The target is an N-acetyltransferase from Flavobacteriales, or possibly one domain of it. The site combines a helix face, strands and neighbouring loops, with both hydrophobic and acidic side chains.

Target sequence: MEFVKTDDGKRGSVQLMDGTTEAGAMNYTWAGSDKIIIDHTHVNENYKGQGIGKQILENIIAWLRADNIKVMPLCPFAKAQFDKNADFRDVLM

The binder is an antibody Fv, numbered sequentially along each chain.

Starting design: VH: QVQLKESGPGLVQPSQTLSLTCTVSGFSLTLGGVNWVRQATGRGLEWMGGVERNGKTKYNSALKSRLTITRDTSKSQVFLKMHSLQSEDTATYYCARLTFSLNAPTYIMDAWGQGTTVTVSS VL: DIQMTQSPASLSASLGETVTIECRASEDINGRLAWYQQKPGKSPQLLIYNADYLFTGVPSRFSGSGSGTQYSLKINSLQSEDVASYFCQHNGNLIYTFGGGTKLELK

This is the structural model for those sequences.
Amino acid sequence: MEFVKTDDGKRGSVQLMDGTTEAGAMNYTWAGSDKIIIDHTHVNENYKGQGIGKQILENIIAWLRADNIKVMPLCPFAKAQFDKNADFRDVLM
Amino acid sequence: QVQLKESGPGLVQPSQTLSLTCTVSGFSLTLGGVNWVRQATGRGLEWMGGVERNGKTKYNSALKSRLTITRDTSKSQVFLKMHSLQSEDTATYYCARLTFSLNAPTYIMDAWGQGTTVTVSS
Amino acid sequence: DIQMTQSPASLSASLGETVTIECRASEDINGRLAWYQQKPGKSPQLLIYNADYLFTGVPSRFSGSGSGTQYSLKINSLQSEDVASYFCQHNGNLIYTFGGGTKLELK
């Protein structure tokens, strides 16, 4: 599977693709030059139970650490992941 | 349709300062960085330095004492200044987009300008 | 500073042959290696990054392998458009080192 990022400078999305099929996506909005808000998570129902949402978040976190970006997880799924995983919290606003 | 284009003088005298501009389009400098890489005729590639999307700069240690990279994000331009030019600085100078690939994860140079040739001669 | 040594410096091969270009690092680089192609008179183009990950649009006849200090670029079924110089490159936390290059020509 492959991650695909699109970003127009205001809003962005990270998709996890299985060939031509989307397994899931996380959407975010820029809240300044070094801050994002994760506002939506979608997992394709054919991919439920495979940890797709967590995989996407882990890849976003790797990007945020590399670029020194902080995040507010507004999306309930993302918020729950930060609540469960202390190791993710270094990128929180 | 990411594009980068280098511009500047083709001929410079020894001991003078080189000033080059990389003009980018198809991406914002707040979302991607830019590296400078040069290549002397018939020789390998040498990374000179770069500026990340957050404005942080890094330099090749061999060039750091005489090299400055800056940018103007509103004009989509990245600048290279290098002092104390010598004949060994004759090269083609490239700028390349620096972006983070989620799939590695790592930074890559995924788009390159066509280069500009600079000759240092008396 | 990490040194990158490429071999061979030049290489001649026939159409349809498989060629391999080697890159050796002075220390373990943990797969943080990219390969570039530079056709005559053109700028470099990314082929492979993270040692074995094909960049978008690169033909599948290109492959990368290796670990630790030893890395290879393989071109299966050589084609005329593959005439180029090839460079390996290490990324050490946004500090970059290129290998000396390998010039590939047709017989």

Every structure and binding verdict here comes from computation, not from experiment. Each candidate is built on the best design so far and compared with it.

The first candidate combines heavy F100V and Y107R with light Y53L. In CDR-H3, Phe100 rests on target Ala62, Trp63 and Ala66, and Tyr107 hydrogen-bonds to target Asp67 and the Ala66 backbone. Light Tyr53 has no steady contact. Is this variant predicted to bind less well?

Prediction: Yes, less well. Heavy Arg107 forms a salt bridge with target Asp67 but stops packing on Ala66, while heavy Val100 trades Ala62 for Asp67. The new charge pair may not repay the lost aromatic packing.

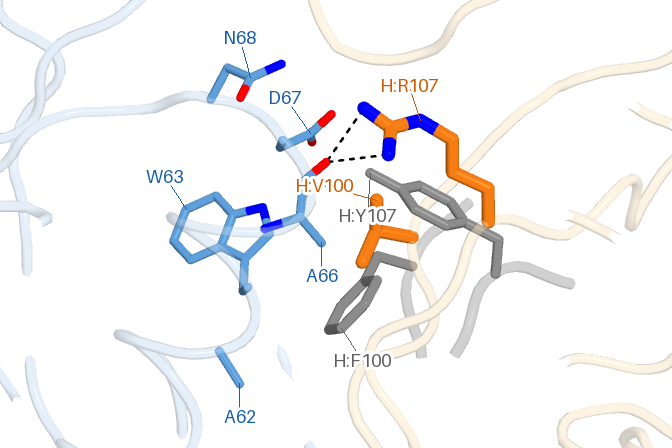
Heavy F100V and Y107R near target Trp63, Ala66 and Asp67, with old side chains gray, new ones orange and target residues blue. Here and below, any dashes link polar atoms that lie close in one sampled model; the text counts only contacts that most of the models share.

Now take heavy L31Y, F100V and L102I. Leu31, in CDR-H1, touches target Asp7 and Trp30, Phe100 sits on the helix, and Leu102 lies against target Phe3, Lys5, Val14 and Asn59. True or false: these changes cost predicted binding?

Prediction: False; it gains binding, and all three carry forward. Heavy Tyr31 hydrogen-bonds to the target Gly9 backbone. Heavy Ile102 reaches target Trp63 and makes a backbone hydrogen bond to Asn59, and heavy Pro105 settles onto the helix. A snugger fit is plausible, though no single change can claim it.

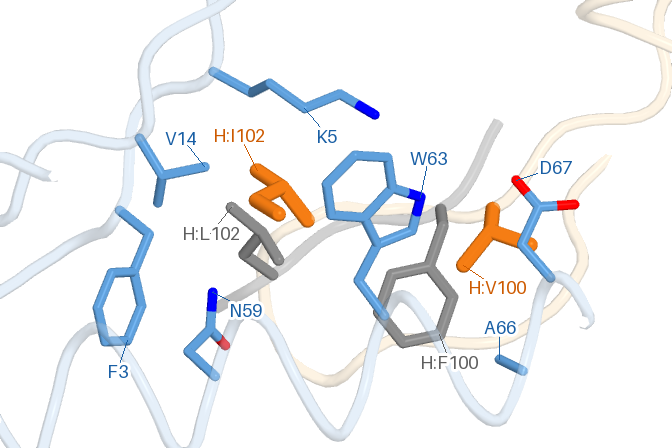
Heavy L102I and F100V among target Phe3, Val14, Asn59 and Trp63.

Suppose you try heavy T30I, I102N and Y107F with light Y53V. Heavy Thr30 grazes target Ser33, heavy Ile102 occupies the patch around target Phe3, heavy Tyr107 bonds to the target Ala66 backbone, and light Tyr53 brushes target Glu2. What would you anticipate?

Prediction: A steep decline, with no reliable pose. Polar asparagine probably suits that greasy patch poorly, and phenylalanine lacks tyrosine's hydroxyl, but the effects cannot be separated.

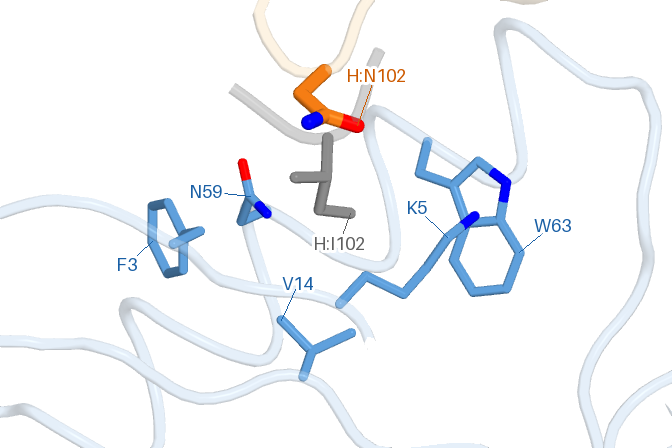
Heavy I102N laid onto the earlier pose, near target Phe3, Val14 and Trp63.

Light Tyr53, in CDR-L2, only just reaches target Glu2. What is the predicted effect of light Y53R?

Prediction: Negative, and strongly so. The complex can no longer be modelled with confidence. Arginine beside glutamate sounds attractive, and so faint an original contact does not explain the loss.

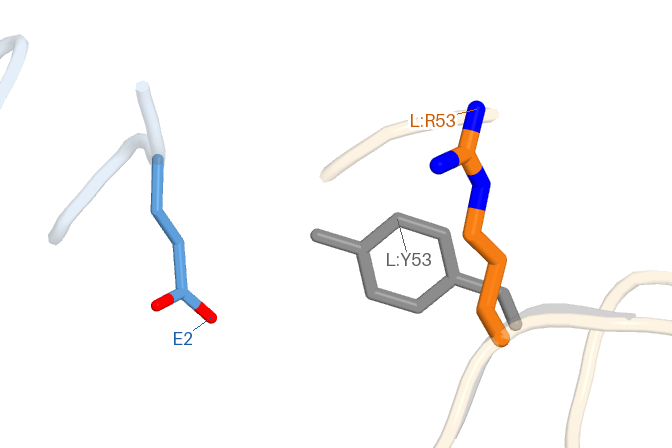
Light Y53R laid onto the earlier pose, beside target Glu2.

Consider heavy E52R, V100F, I102F and P105L. Glu52, in CDR-H2, has no lasting contact. Val100 touches target Trp63, Ala66 and Asp67, Ile102 sits in the Phe3 patch, and Pro105 lies on target Ala62 and Trp63. Is this candidate expected to bind less well?

Prediction: No, it binds better, and becomes the best design so far. Heavy Phe102 keeps the isoleucine's contacts and adds packing on target Asn59 and Ile60, and heavy Phe100 regains Ala62. Heavy Leu105 meets target Asn59, and heavy Arg52 bonds to the Ala66 backbone. The rings likely cover this hydrophobic surface more fully, though the credit is shared.

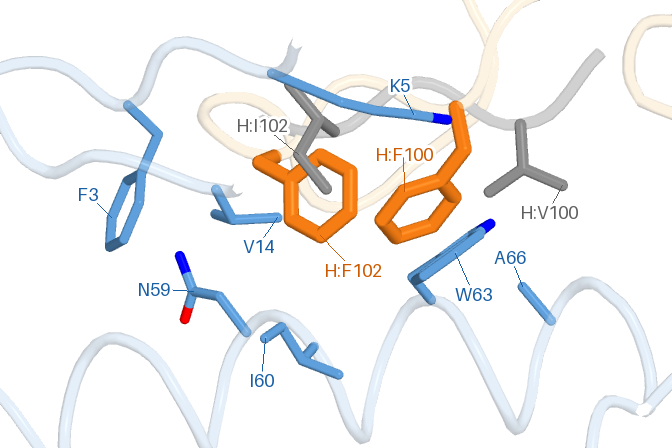
Heavy I102F and V100F against target Phe3, Ile60, Trp63 and Ala66.

Light Tyr53 now has no steady partner on the target. True or false: light Y53L alone would cost predicted binding?

Prediction: False; it gains binding, and the leucine stays. It makes no steady contact either, and heavy Tyr31 loses its hold on target Gly9, so the contacts leave this gain unexplained.

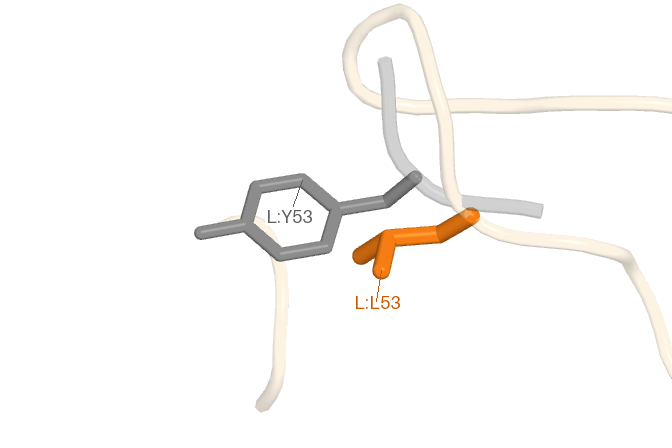
Light Y53L, with no target residue close enough to draw.

Heavy Phe102 spans target Phe3, Lys5, Val14, Asn59, Ile60 and Trp63, and heavy Leu105 leans on Asn59. If you made heavy F102I and L105N, what would you expect?

Prediction: A large decline, leaving no trustworthy pose. Isoleucine served at heavy 102 earlier, so the cause may be the polar residue at 105, or shrinking one hydrophobic side chain while removing its neighbour.

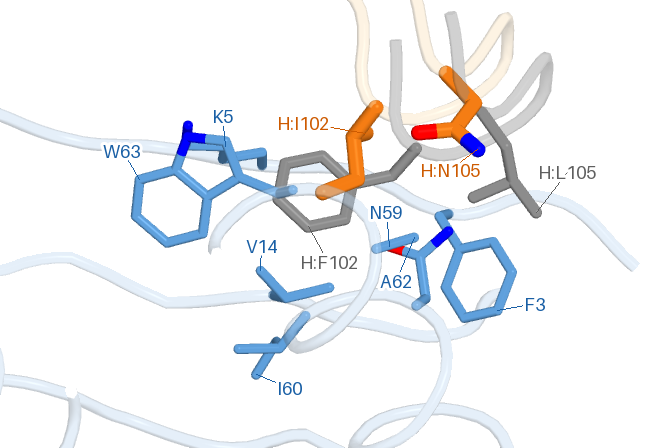
Heavy F102I and L105N near target Phe3, Asn59, Ile60 and Trp63.

Heavy Tyr31 lies against target Trp30 and Ser33, while heavy Arg52 skims target Ala66. What is the predicted effect of heavy Y31L with R52E?

Prediction: Neutral, so neither is adopted. Heavy Leu31 packs on target Asp7, Gly9 and Trp30, and heavy Glu52 finds no steady partner. Unless the effects cancel, leucine can stand in for the ring, and the charge at heavy 52 matters little.

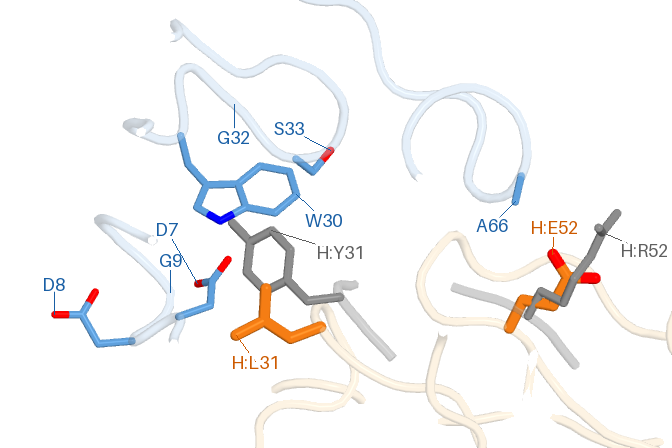
Heavy Y31L and R52E near target Asp7, Gly9, Trp30 and Ala66.

Next come heavy R52Y and R53G. Arg52 hardly touches the target, while Arg53 forms a salt bridge with target Asp34, bonds to the Ser33 and Asp67 backbones, and packs on Asp67 and Ile69. Does the variant bind less well in the model?

Prediction: Yes, far less well. Neither new residue holds a steady contact. Glycine offers neither charge nor reach, so losing heavy Arg53 is the likelier cause.

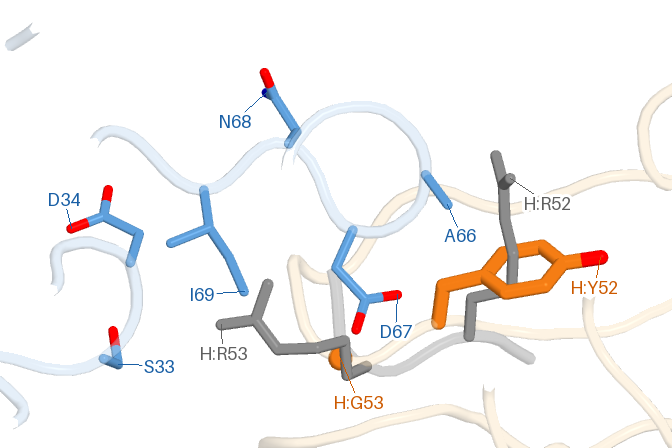
Heavy R53G and R52Y near target Ser33, Asp34, Asp67 and Ile69.

Pair heavy Y31L with light R32G. Heavy Tyr31 rests on target Trp30 and Ser33, and light Arg32, in CDR-L1, makes no steady contact. True or false: predicted binding suffers?

Prediction: False; it improves, and both changes are kept. Heavy Leu31 again covers target Asp7, Gly9 and Trp30, while heavy Arg53 gains packing on Trp30 and drops its bond to the Asp67 backbone. Light Gly32 has no steady contact, so any contribution from it is probably indirect.

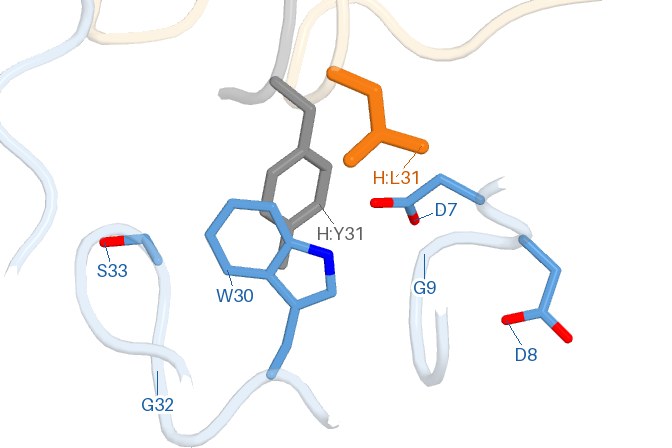
Heavy Y31L beside target Asp7, Gly9 and Trp30.

Heavy Lys56 grazes target Asn68, heavy Phe100 covers target Ala62, Trp63 and Ala66, and heavy Phe102 fills the patch between strands and helix. What would you anticipate from heavy K56R, F100Y and F102G?

Prediction: A sharp decline. Heavy Gly102 keeps the backbone hydrogen bond to target Asn59 but none of the packing, and heavy Tyr100 loses Ala62. Heavy Arg56 still only grazes Asn68. The emptied hydrophobic patch is the most plausible cause.

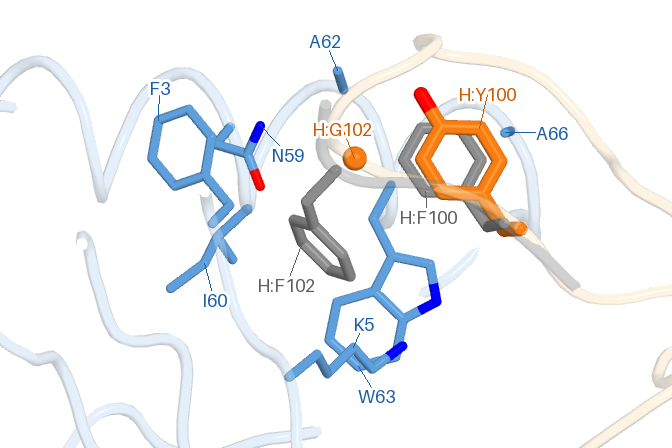
Heavy F102G and F100Y near target Phe3, Ile60, Ala62 and Trp63.

Heavy Arg53 pairs with target Asp34 and lies along Trp30, Asp67 and Ile69, and heavy Phe100 rests on the helix. What is the predicted effect of heavy R53L with F100L?

Prediction: Strongly negative, with no dependable pose. Leucine cannot make arginine's salt bridge or side-chain hydrogen bonds. Since heavy 100 has already accepted valine, suspicion falls mainly on heavy 53.

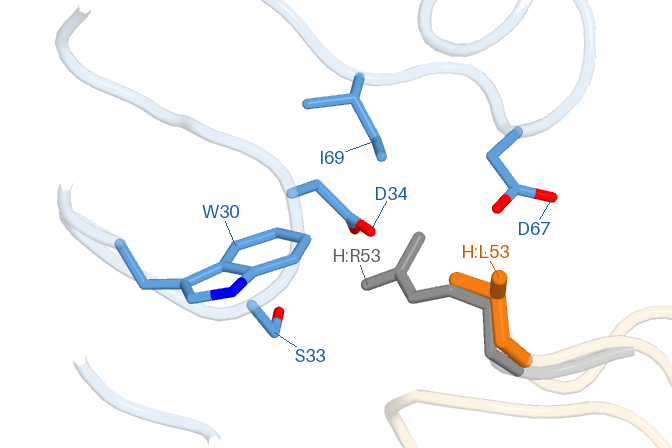
Heavy R53L laid onto the earlier pose, near target Trp30, Asp34 and Asp67.

Now try heavy L31I, R53H and K56N. Leu31 touches target Asp7, Gly9 and Trp30, Arg53 bridges to target Asp34, and Lys56 brushes target Asn68. Is this variant expected to bind less well?

Prediction: Yes, much less well. Heavy His53 holds target Asp67 and Ile69 but misses Asp34, Ser33 and Trp30. Heavy Ile31 keeps only Gly9, and heavy Asn56 loses touch. Histidine, shorter and mostly neutral, seems a poor substitute, and uncovering target Trp30 may add to the cost.

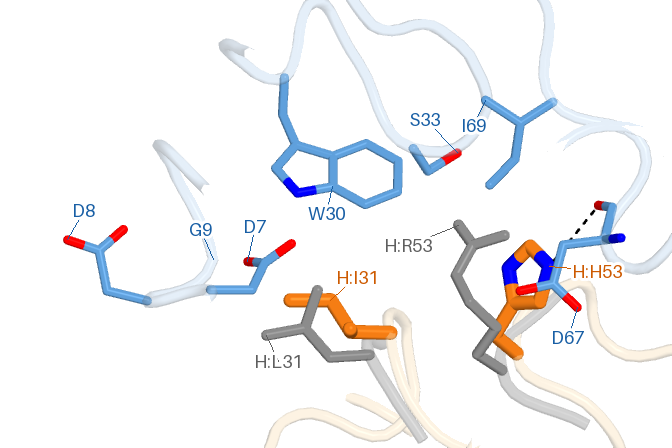
Heavy R53H and L31I near target Gly9, Trp30, Asp67 and Ile69.

Heavy Arg52 makes only glancing contact with target Ala66. True or false: heavy R52K would cost some predicted binding?

Prediction: False; binding is retained, and the best design so far stands. Heavy Lys52 hydrogen-bonds to the target Ala66 backbone without evident benefit, which suggests a tolerant position at the rim.

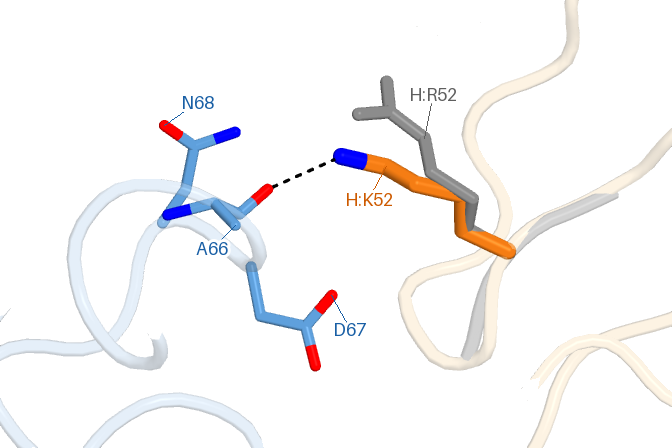
Heavy R52K near target Ala66, Asp67 and Asn68.

Heavy Tyr107 packs on target Ala66 and hydrogen-bonds to its backbone and to Asp67. If you tried heavy Y107N, what would you expect?

Prediction: A decline. Heavy Asn107 scarcely reaches either residue, and a regained bond from heavy Arg53 to the target Asp67 backbone does not compensate. Polarity alone appears insufficient without tyrosine's length and ring.

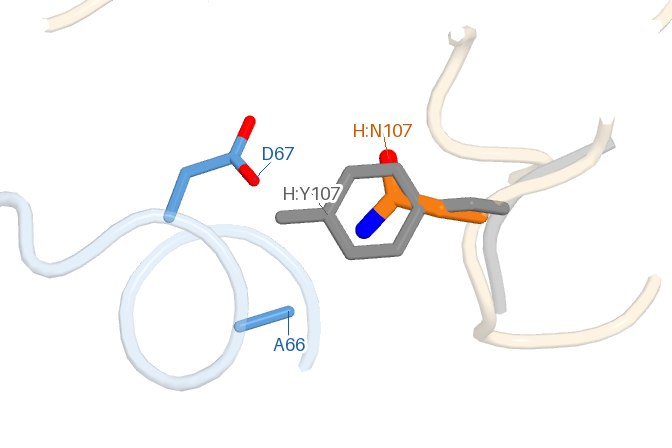
Heavy Y107N beside target Ala66 and Asp67.

Take heavy T30R, F102L, L105P and T106N together. Thr30 and Thr106 have no steady contacts, Phe102 reaches from target Phe3 to Ile60 and Trp63, and Leu105 touches target Asn59. What is the predicted effect?

Prediction: Negative. Heavy Leu102 loses target Ile60, Trp63 and the backbone bond to Asn59, and heavy Pro105 only skims Asn59. The other new residues stay unengaged, so thinner CDR-H3 packing is the likely explanation.

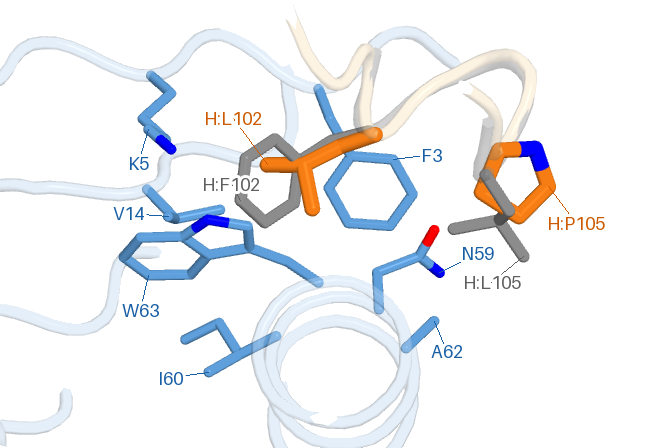
Heavy F102L and L105P near target Phe3, Asn59, Ile60 and Trp63.

Heavy Arg53 pairs with target Asp34, and heavy Tyr107 holds target Ala66 and Asp67. Is a candidate with heavy R53M and Y107R predicted to bind less well?

Prediction: Yes, far less well. Heavy Met53 packs on target Trp30 and Asp67 but loses Asp34, Ser33 and Ile69. Heavy Arg107 keeps Ala66 and forms a salt bridge with Asp67. A positive charge there apparently cannot replace the one at heavy 53.

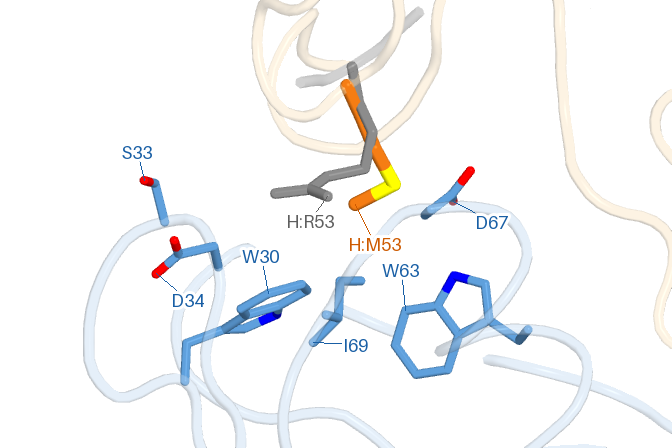
Heavy R53M near target Trp30, Ser33, Asp34 and Asp67.

Consider heavy L31M, R53Y, K56R and F102I. Leu31 and Arg53 share target Trp30, Arg53 also pairs with target Asp34, Lys56 grazes target Asn68, and Phe102 fills the hydrophobic patch. True or false: this combination costs predicted binding?

Prediction: True; much binding is lost. Heavy Arg56 takes over the salt bridge to target Asp34, but heavy Tyr53 keeps only Trp30 and heavy Met31 only Asp7. Heavy Ile102 misses Val14, Ile60 and Trp63, and heavy Tyr107 lets go of Ala66. The relocated salt bridge seems unable to offset such widespread losses.

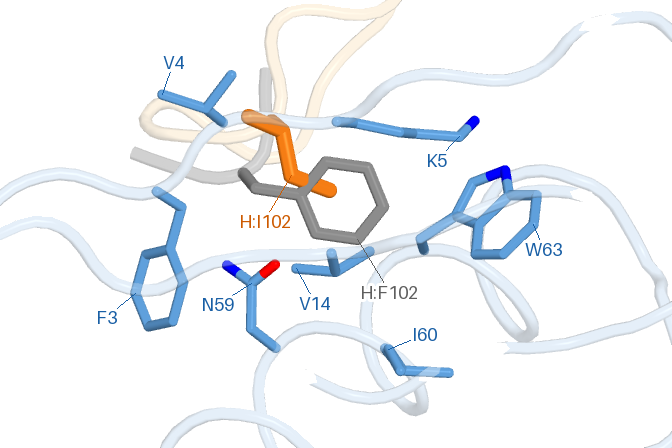
Heavy F102I among target Phe3, Val14, Ile60 and Trp63.

The best design overall is the candidate that added heavy Y31L and light R32G. It differs from the start by heavy E52R, L102F and P105L and light R32G and Y53L. It is predicted to bind far better than the start, with a confidently modelled interface.

Final design: VH: QVQLKESGPGLVQPSQTLSLTCTVSGFSLTLGGVNWVRQATGRGLEWMGGVRRNGKTKYNSALKSRLTITRDTSKSQVFLKMHSLQSEDTATYYCARLTFSFNALTYIMDAWGQGTTVTVSS VL: DIQMTQSPASLSASLGETVTIECRASEDINGGLAWYQQKPGKSPQLLIYNADLLFTGVPSRFSGSGSGTQYSLKINSLQSEDVASYFCQHNGNLIYTFGGGTKLELK

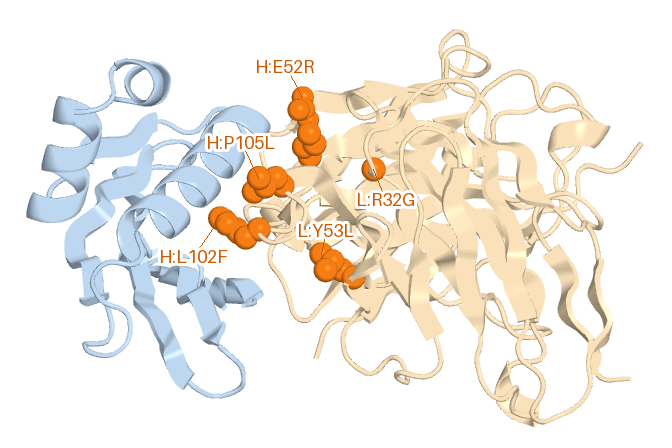
The final complex, with the target pale blue, the binder pale orange and side chains that differ from the start as orange spheres.

So what does this target want? The predictions favor a large hydrophobic side chain at heavy 102, with phenylalanine covering the patch around target Phe3, Val14, Ile60 and Trp63 most fully. Along the helix they favor phenylalanine at heavy 100, leucine at heavy 105, and tyrosine at heavy 107 to pack and hydrogen-bond at target Ala66 and Asp67. They favor arginine at heavy 53, whose tip pairs with target Asp34 while its long stem packs nearby, and leucine or tyrosine at heavy 31 against target Trp30. Most of these preferences are inferred from grouped changes.

Heavy 52 looks tolerant, and the designs favored here carry light Leu53 and Gly32 for reasons the contacts do not reveal. The predictions argue against small or polar residues at heavy 102, asparagine at heavy 107 and arginine at light 53. They also argue against giving up heavy Arg53, since every candidate that does so is predicted to bind far less well, even with a new salt bridge elsewhere.